Interviewer: The target is a response regulatory domain-containing protein from Pentapetalae, possibly a single domain of it: MAAGSSSYSSMVLDEVKTPHVLAVDDSLVDRKLIERLLTKSACKVTTAENGQRALELLGLIDGQHAINNRRLQGPKVHMIITDYCMPGMTGYELLRKIKESSNLKEIPVVIMSSENVPTRIKKCLDEGAKEFMLKPLKQSDVKRLRCHMMQLGQPCNGRLCMGR

The starting binder is an antibody Fv: VH: QVQLVQSGAEVKKPGASVKVSCKASGYTDAIELIHWVRQAPGQGLEWMGRILLDDANTKYAPRLQDRVTMTRDTSTSTVYMELSSLRSEDTAVYYCARDLIEPDYYILVWGQGTTVTVSS VL: DVVMTQSPLSLPVTLGQPASISCKSSQSDEQLQALVHRNWFQQRPGQSPRRLIYKVSNRDSGVPDRFSGSGSGTDFTLKISRVEAEDVGVYYCMQTVRDISTFGQGTRLEIK

Here is the predicted structure of the unmutated complex.
Amino acid sequence: MAAGSSSYSSMVLDEVKTPHVLAVDDSLVDRKLIERLLTKSACKVTTAENGQRALELLGLIDGQHAINNRRLQGPKVHMIITDYCMPGMTGYELLRKIKESSNLKEIPVVIMSSENVPTRIKKCLDEGAKEFMLKPLKQSDVKRLRCHMMQLGQPCNGRLCMGR
Amino acid sequence: QVQLVQSGAEVKKPGASVKVSCKASGYTDAIELIHWVRQAPGQGLEWMGRILLDDANTKYAPRLQDRVTMTRDTSTSTVYMELSSLRSEDTAVYYCARDLIEPDYYILVWGQGTTVTVSS
Amino acid sequence: DVVMTQSPLSLPVTLGQPASISCKSSQSDEQLQALVHRNWFQQRPGQSPRRLIYKVSNRDSGVPDRFSGSGSGTDFTLKISRVEAEDVGVYYCMQTVRDISTFGQGTRLEIK
């Protein structure tokens, strides 16, 4: 079982290369599902229960607490996955705020929804979403999501970002 | 096979508290919730709340929020539901249900029920 | 408070005939999310409830194909294409929104 790949050197570099996902969903169960699936696939996951909290974590909301919060110095986010239907701020509205930021607009944003609504799909993709997906997130989706994350630094190795 | 075994029947006076246990058997690495549902004699089902087993996060029905507490003991794989300030209308059969949620499958298993009688 | 209204509350059916039970949520379509939040349960006399349908239209393991679920928006429906004697019991819809679950009041199905 030498599929582990040169672990001694790779272990140090693997910590540096760990993709970080911000998952935004007002459902605790759906957030846990995303977190569990992506953590099993060697991603770091931060969760947010609504769009406003997501903006705070991304440093896009101005305020005395946000300005003085050391979390603004936190780890880089390589992908944002957000539910579409959330109270207060929809995933579409969150997408727009992210894409308006000069610092964050290159981060791939994936929208998730329980319904396959063509007008919502077109609206999100036109605004720069990387993908619009049906819930729930499946293990079969993870390779494609990792490929989107790696586009910030390099293309996948040609097999859907499986890299072997 | 996943099974849920609940503690035995209880008789209580008004104003007391009751604590019902629900022990889960069978290993799983799925996301696990334990729901509590009660049924008064001749009445329908009433959802009381749920506890998420990995971090003990709870959510309660608003009508019961002030009186219900759910806890877990991971060493014994047991969940507890405590209802305080009992009234006669709390007389019911109390069920736990284990909700195993993962992509591509969902499994829901019910306990046998625990009868709680509140009488003066 | 969310209310789930079932109709009818009492349903006498002749063996072999179809049955239909509806459920309506008091929440607006804008507040509702995925179909994954809608289930149907059966409770036979003297037994614990069992799930029949999850995510609006998916049959649980071991549930006969004469049971089907459908629905959208605030409304969803359980149908039994041909009622059998073993189907006697009370049927409950349930909806979960933001981790709060609400049962309908129940529909008693009887053979006539």
């Amino acid at each position: 079982m030498a599929a582990g790949s040169s672990s001694y050197s790779s272990m140090v570099l693997d910590e540096v290369k760990t993709p970080h996902v911000l998952a935004v969903d007002d459902s605790l169960v759906d957030r846990k599902l995303i977190e569990r699936l992506l953590t099993k696939s060697a991603c770091k996951v931060t969760t947010a229960e609504n769009g406003q909290r997501a903006l705070e974590l991304l440093g896009l909301i101005d305020g005395q607490h946000a300005i003085n919060n050391r979390r603004l110095q936190g780890p880089k986010v390589h992908m944002i996955i957000t539910d579409y239907c959330m109270p207060g701020m929809t995933g579409y509205e969150l997408l727009r705020k992210i894409k308006e930021s000069s610092n964050l607009k290159e981060i791939p944003v994936v929208i998730m929804s329980s319904e396959n609504v063509p007008t919502r799909i077109k609206k999100c993709l036109d605004e720069g979403a990387k993908e619009f997906m049906l819930k729930p997130l499946k293990q079969s989706d993870v390779k494609r999501l990792r490929c989107h994350m790696m586009q910030l630094g390099q293309p996948c190795n040609g097999r859907l970002c499986m890299g072997r | 096979q996943v099974q849920l075994v609940q503690s035995g029947a209880e008789v209580k006076k008004p104003g007391a508290s009751v604590k019902v246990s629900c022990k889960a058997s069978g290993y799983t690495d799925a996301i696990e919730l334990i729901h509590w549902v009660r049924q008064a004699p001749g009445q329908g089902l009433e959802w009381m709340g749920r506890i998420l087993l990995d971090d003990a996060n709870t959510k309660y029905a608003p009508r019961l929020q002030d009186r219900v507490t759910m806890t877990r003991d991971t060493s014994t794989s047991t969940v507890y539901m405590e209802l305080s300030s009992l009234r006669s209308e709390d007389t019911a059969v109390y069920y736990c249900a284990r909700d195993l949620i993962e992509p591509d499958y969902y499994i829901l298993v019910w306990g046998q029920g625990t009868t709680v009688t509140v009488s003066s | 408070d969310v209310v789930m209204t079932q109709s009818p509350l009492s349903l006498p059916v002749t063996l072999g005939q179809p049955a239909s039970i509806s459920c309506k949520s008091s929440q607006s379509d804008e507040q509702l999310q995925a179909l994954v939040h809608r289930n149907w349960f059966q409770q036979r006399p003297g037994q614990s409830p069992r799930r029949l349908i999850y995510k609006v239209s998916n049959r649980d393991s071991g549930v006969p194909d004469r049971f089907s679920g459908s629905g959208s928006g605030t409304d969803f429906t359980l149908k039994i294409s041909r009622v059998e004697a073993e189907d006697v019991g009370v049927y409950y819809c349930m909806q979960t929104v933001r981790d709060i679950s609400t049962f309908g009041q129940g529909t008693r199905l009887e053979i006539k």

Where do they meet?

Designer: Mainly along the target helix from Leu28 to Lys40, which mixes hydrophobic side chains with basic Lys32, Arg36 and Lys40. The heavy chain covers that helix, while the light chain reaches target loops around Asp26, Cys85 and Pro87. Numbering is sequential along each chain. All structures and outcomes here are computed predictions, with nothing measured.

Interviewer: How does heavy D54Q/light D99L fare?

Designer: It ranks far worse than the start. Heavy Asp54 forms a salt bridge with target Lys32, and light Asp99 hydrogen-bonds to the backbone of target Leu28. Glutamine lacks the charge and leucine's side chain cannot hydrogen-bond, so either could be responsible. The mutant has no reliable placement to inspect.

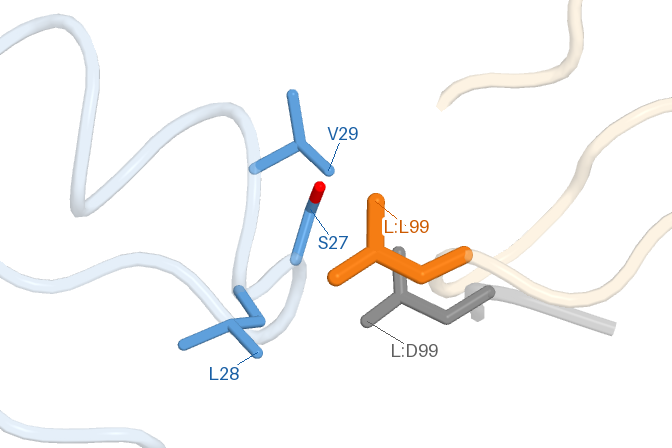
Light D99L is laid onto the earlier pose near target Ser27, Leu28 and Val29, with the old side chain gray, the new one orange and target residues blue. The close-ups each come from a single predicted structure, whose polar contacts are dashed; the discussion ignores those that don't recur across predictions.

Interviewer: What about heavy D104Y?

Designer: A predicted loss. Heavy Asp104 only grazes target Lys138, and the mutant's position is uncertain, so the contacts don't explain it.

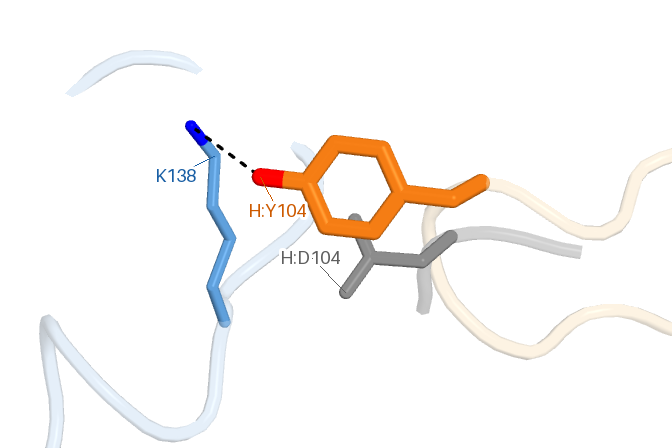
Heavy D104Y is shown with target Lys138.

Interviewer: And heavy L33H/P103E?

Designer: That ranks far lower, with no dependable pose. Originally, heavy Leu33 rests against target Val29, and heavy Pro103 against target Leu33 and Leu37. Polar replacements probably suit that hydrophobic surface poorly, though their effects can't be separated.

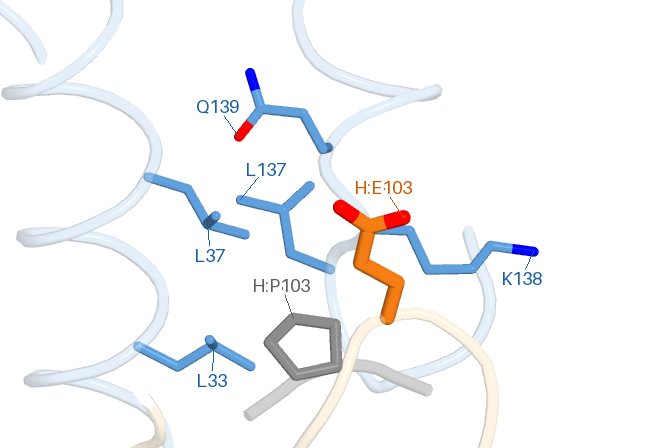
Heavy P103E is shown with target Leu33, Leu37 and Lys138.

Interviewer: What happens with heavy L33W/D104S?

Designer: It underperforms badly in silico and cannot be placed with confidence. Tryptophan may be too bulky beside target Val29, or losing the acid near target Lys138 may matter. The start remains the working design.

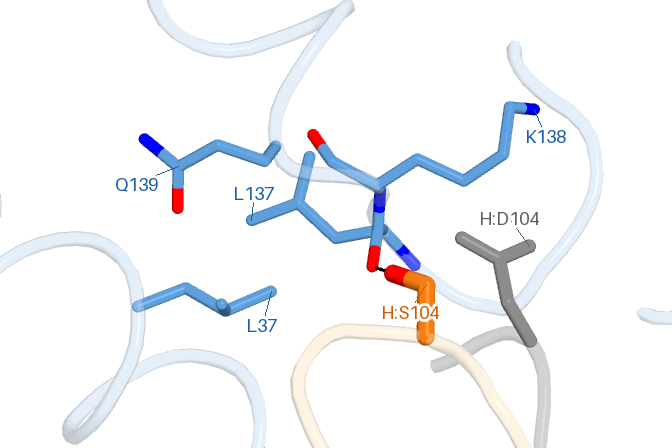
Heavy D104S appears with target Leu37, Leu137, Lys138 and Gln139.

Interviewer: How about light R98N?

Designer: It ranks worse. Light Arg98 pairs with target Asp26 and lies against target Pro87. Short, neutral asparagine presumably replaces that long side chain poorly, but there is no trustworthy pose to confirm it.

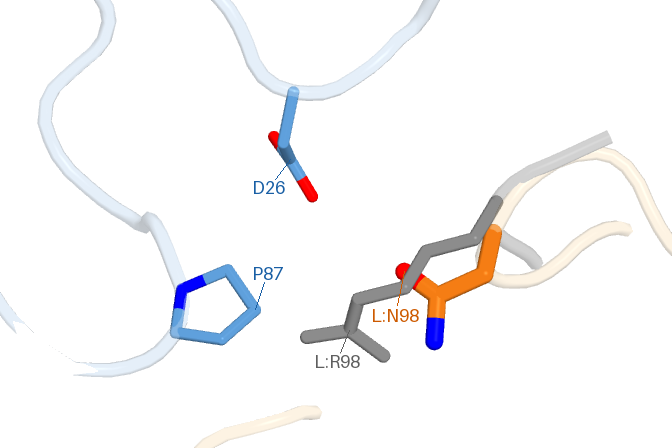
Light R98N is shown with target Asp26 and Pro87.

Interviewer: And heavy E102G/Y106R?

Designer: The ranking is about level, so neither is kept. Glycine gives up heavy Glu102's salt bridge to target Arg36, while heavy position 106 makes no steady contact either way. Heavy Asp54 switches from target Lys32 to Arg36, and the backbone of heavy Ala30 bonds to that arginine too, which may compensate.

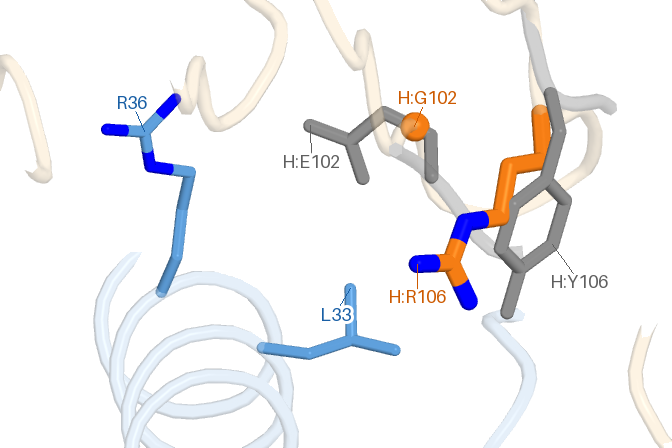
Heavy E102G/Y106R appears with target Leu33 and Arg36.

Interviewer: What does heavy E102D/light L35T do?

Designer: It ranks better and becomes the working design. Light Leu35 only brushes target Ser114, whereas threonine hydrogen-bonds to target Asp83 and pairs backbone to backbone with target Cys85. Light Asp29 also gains a salt bridge to target Arg120, while heavy Asp102 loses the one to target Arg36. A small polar residue plausibly suits the acidic site around Asp83, but neither substitution is tested alone.

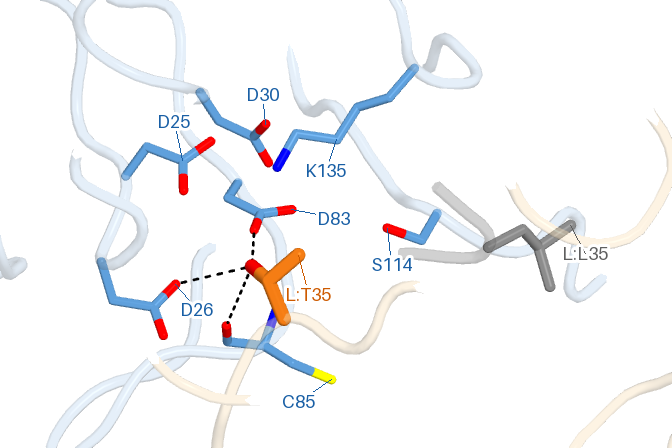
Light L35T is shown near target Asp83, Cys85 and Ser114, with the old binder laid onto the new pose.

Interviewer: From there, light D29R?

Designer: Essentially no change, and it isn't kept. Light Asp29 touches target Cys85 and attracts target Arg120, but sits near the like charge of target Glu115. Arginine instead meets a like charge in Arg120. These mixed surroundings may favor neither sign.

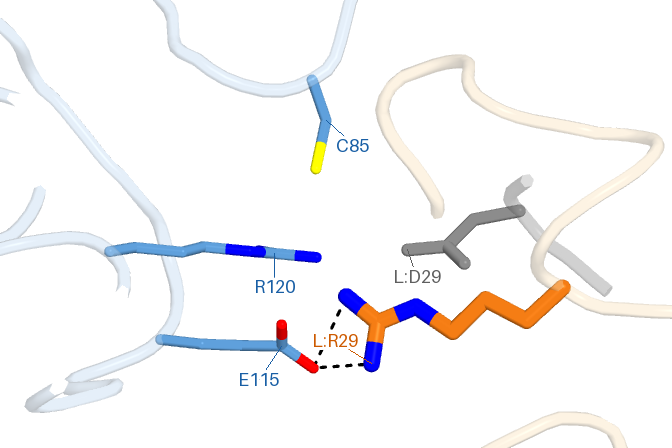
Light D29R is shown near target Cys85, Glu115 and Arg120, with the old binder laid onto the new pose.

Interviewer: What about heavy A30Y/light Q33N?

Designer: This mutant ranks lower. Heavy Tyr30, like alanine, hardly reaches target Arg36. Light Asn33 gains a backbone hydrogen bond with target Met86, but other binder residues lose packing against target Lys32, Leu37 and Cys85, which may outweigh it.

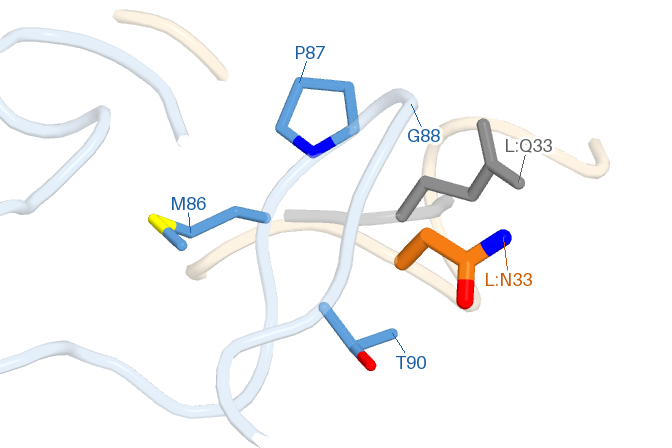
Light Q33N appears with target Met86, Pro87, Gly88 and Thr90.

Interviewer: And heavy L52D/light D29R?

Designer: A predicted gain, and both carry forward. Heavy Leu52 lies against target Leu28 and Lys32; aspartate instead forms a salt bridge with that lysine, as heavy Asp55 loses its own. Heavy Asp102 also pairs with target Arg36. Light Arg29 has no steady contact here and was neutral alone, so the gain probably comes from heavy Asp52.

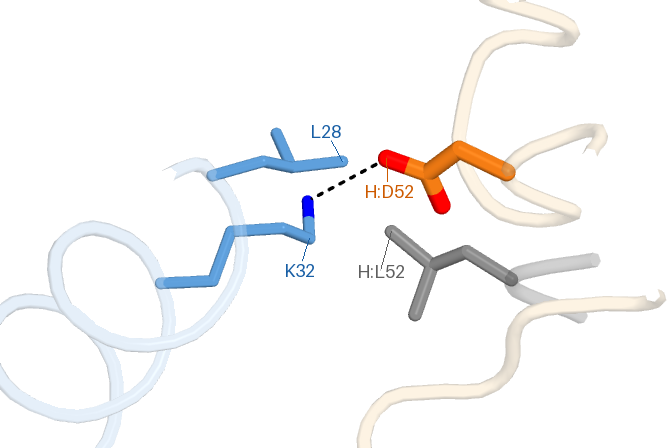
Heavy L52D is shown with target Leu28 and Lys32.

Interviewer: How does light T35W/R98F compare?

Designer: It underperforms in silico, and the pose shifts. In the working design, light Thr35 hydrogen-bonds with target Asp26, Asp83 and Cys85; tryptophan merely skims target Ser114. Light Phe98 keeps arginine's contact with target Pro87, so the lost hydrogen bonds seem the likelier cause.

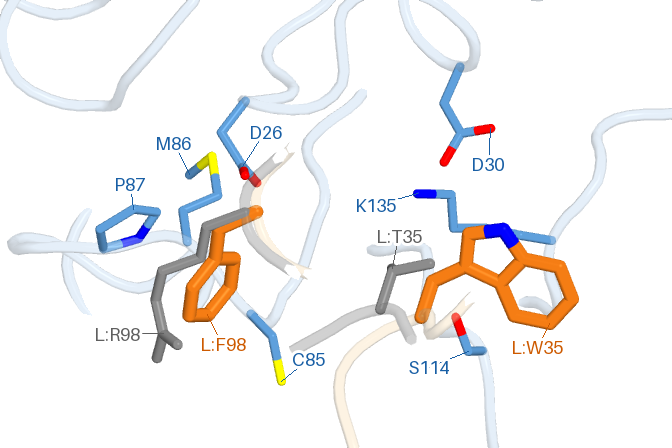
Light T35W/R98F is shown near target Asp26, Cys85, Pro87 and Ser114, with the old binder laid onto the new pose.

Interviewer: What about heavy D52L/Y106R?

Designer: It ranks worse. Heavy Leu52 trades the salt bridge to target Lys32 for its former packing, and heavy Arg106 loses the contact tyrosine now makes with target Leu33. Salt bridges to target Arg36 disappear too. Either substitution could contribute.

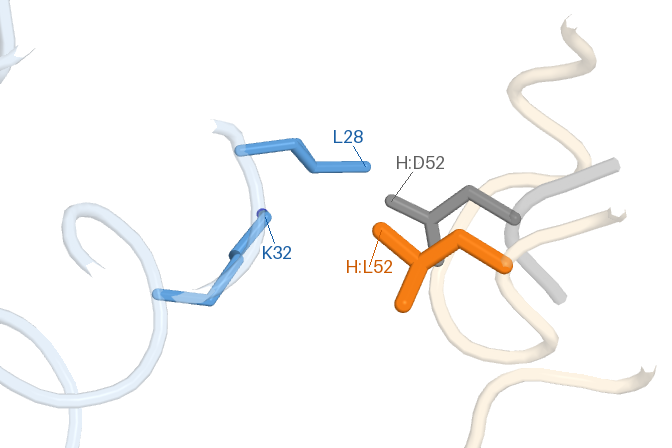
Heavy D52L appears with target Leu28 and Lys32.

Interviewer: And light T35I/D99G?

Designer: A large predicted loss, leaving no reliable pose. Isoleucine lacks the hydroxyl that light Thr35 offers target Asp26 and Asp83, and glycine removes the side chain that holds the backbone of target Leu28. Both light-chain anchors are probably weakened.

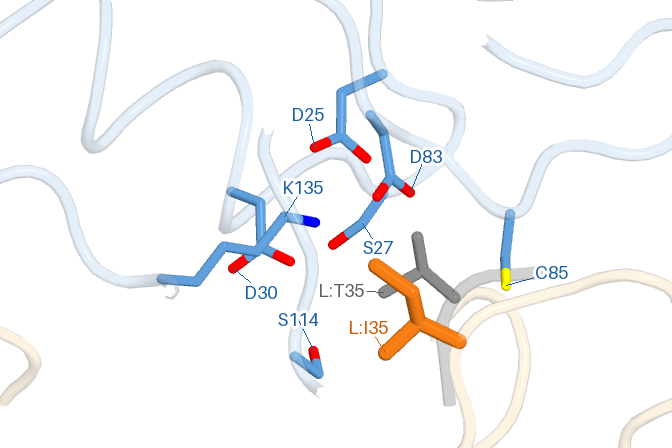
Light T35I is shown with target Ser27, Asp83 and Cys85.

Interviewer: What happens with heavy I31V/light T35P?

Designer: It ranks far lower, and its placement is unresolved. Heavy Ile31 nestles among target Lys32, Leu33 and Arg36, a space valine may fill less well. Proline has neither the hydroxyl nor the backbone NH of light Thr35, so it would be expected to disrupt those hydrogen bonds.

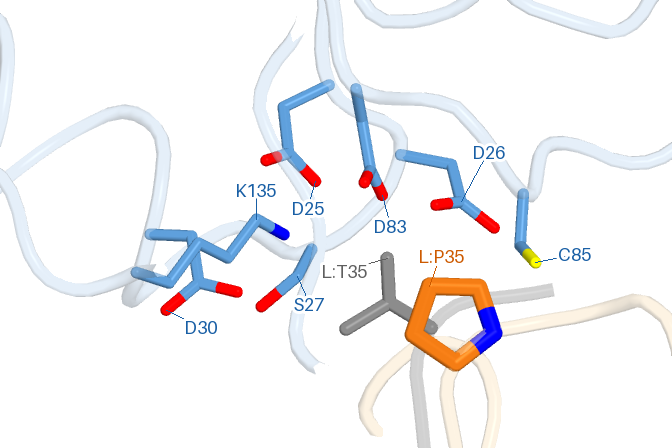
Light T35P appears with target Asp26, Asp83 and Cys85.

Interviewer: How about heavy P103I?

Designer: It outperforms the working design in silico and replaces it. Proline contacts target Leu33, while isoleucine reaches target Leu37; heavy Asp52 also gains contact with target Leu28. A branched hydrophobic side chain seems to cover this part of the helix better.

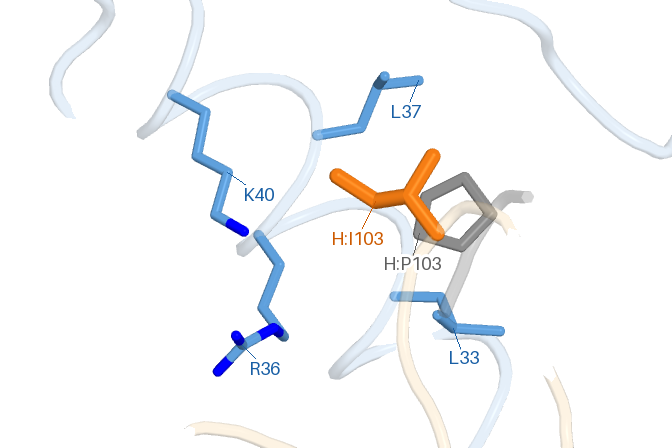
Heavy P103I is shown with target Leu33, Arg36, Leu37 and Lys40.

Interviewer: And heavy I31L?

Designer: That one ranks lower. Leucine keeps isoleucine's contact with target Lys32 but loses target Leu33 and Arg36. The two side chains are the same size, so the position of the branch probably matters.

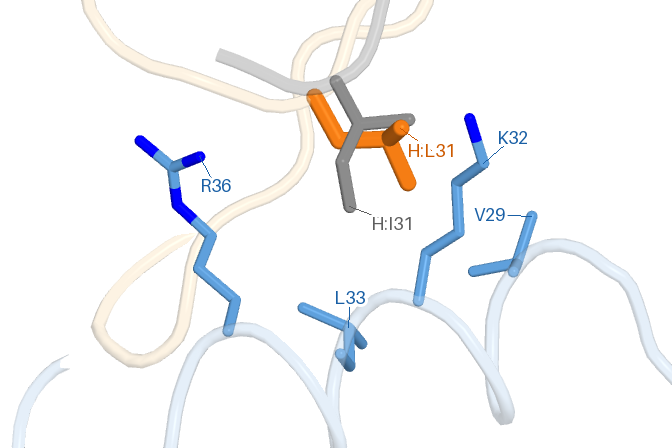
Heavy I31L appears with target Val29, Lys32, Leu33 and Arg36.

Interviewer: What does heavy R50M/I103V do?

Designer: It ranks about the same and isn't adopted. Heavy Met50 settles against target Leu28, which arginine scarcely reaches, while heavy Asp52 loses that contact. Heavy Val103 still meets target Leu37. The packing appears largely redistributed.

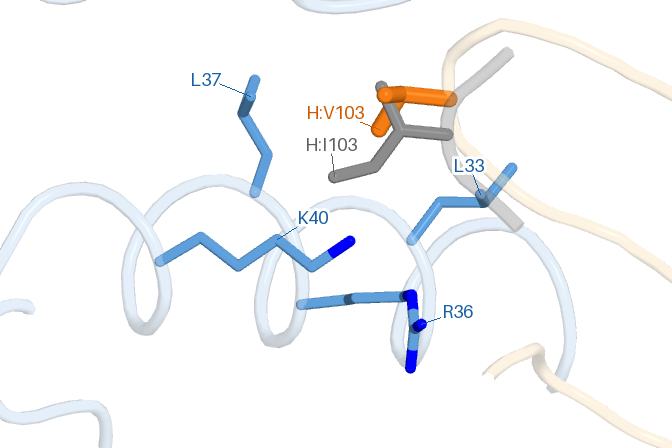
Heavy I103V is shown with target Leu33, Arg36, Leu37 and Lys40.

Interviewer: Which design is best overall?

Designer: The one carrying heavy L52D/E102D/P103I and light D29R/L35T. It ranks far better than the start and has a confidently predicted interface.

Its sequence is: VH: QVQLVQSGAEVKKPGASVKVSCKASGYTDAIELIHWVRQAPGQGLEWMGRIDLDDANTKYAPRLQDRVTMTRDTSTSTVYMELSSLRSEDTAVYYCARDLIDIDYYILVWGQGTTVTVSS VL: DVVMTQSPLSLPVTLGQPASISCKSSQSREQLQATVHRNWFQQRPGQSPRRLIYKVSNRDSGVPDRFSGSGSGTDFTLKISRVEAEDVGVYYCMQTVRDISTFGQGTRLEIK

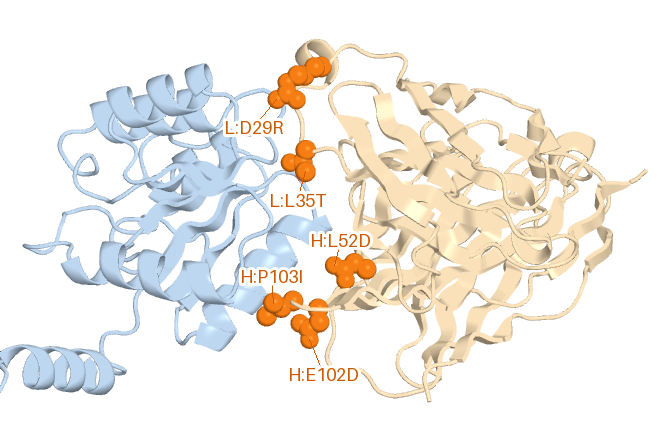
The whole final complex shows the target in pale blue and the binder in pale orange, with side chains that differ from the start as orange spheres.

Interviewer: So what does this target want from a binder?

Designer: The predictions favor acids facing the helix's basic residues: heavy Asp52 and Asp54 at target Lys32, and heavy Asp102 at target Arg36 and Lys40. The helix's hydrophobic face is covered by heavy Ile31, Ile101, Ile103 and Tyr106. Shape counts there, with isoleucine preferred over leucine at heavy 31 and over proline at heavy 103, where valine also seems tolerated.

On the light chain, they favor a small hydrogen-bonding residue, Thr35, among target Asp26, Asp83 and Cys85. Light Asp99 holds the backbone of target Leu28, and light Arg98 lies against target Pro87. Light Arg29 ends up paired with target Glu115, though that substitution alone made little difference.

The predictions argue against asparagine at light 98 and tyrosine at heavy 104. With less certainty, because these substitutions come in pairs, they also discourage polar residues against the helix's hydrophobic face, removing the acids at heavy 52, heavy 54 or light 99, and hydrophobic residues or proline at light 35.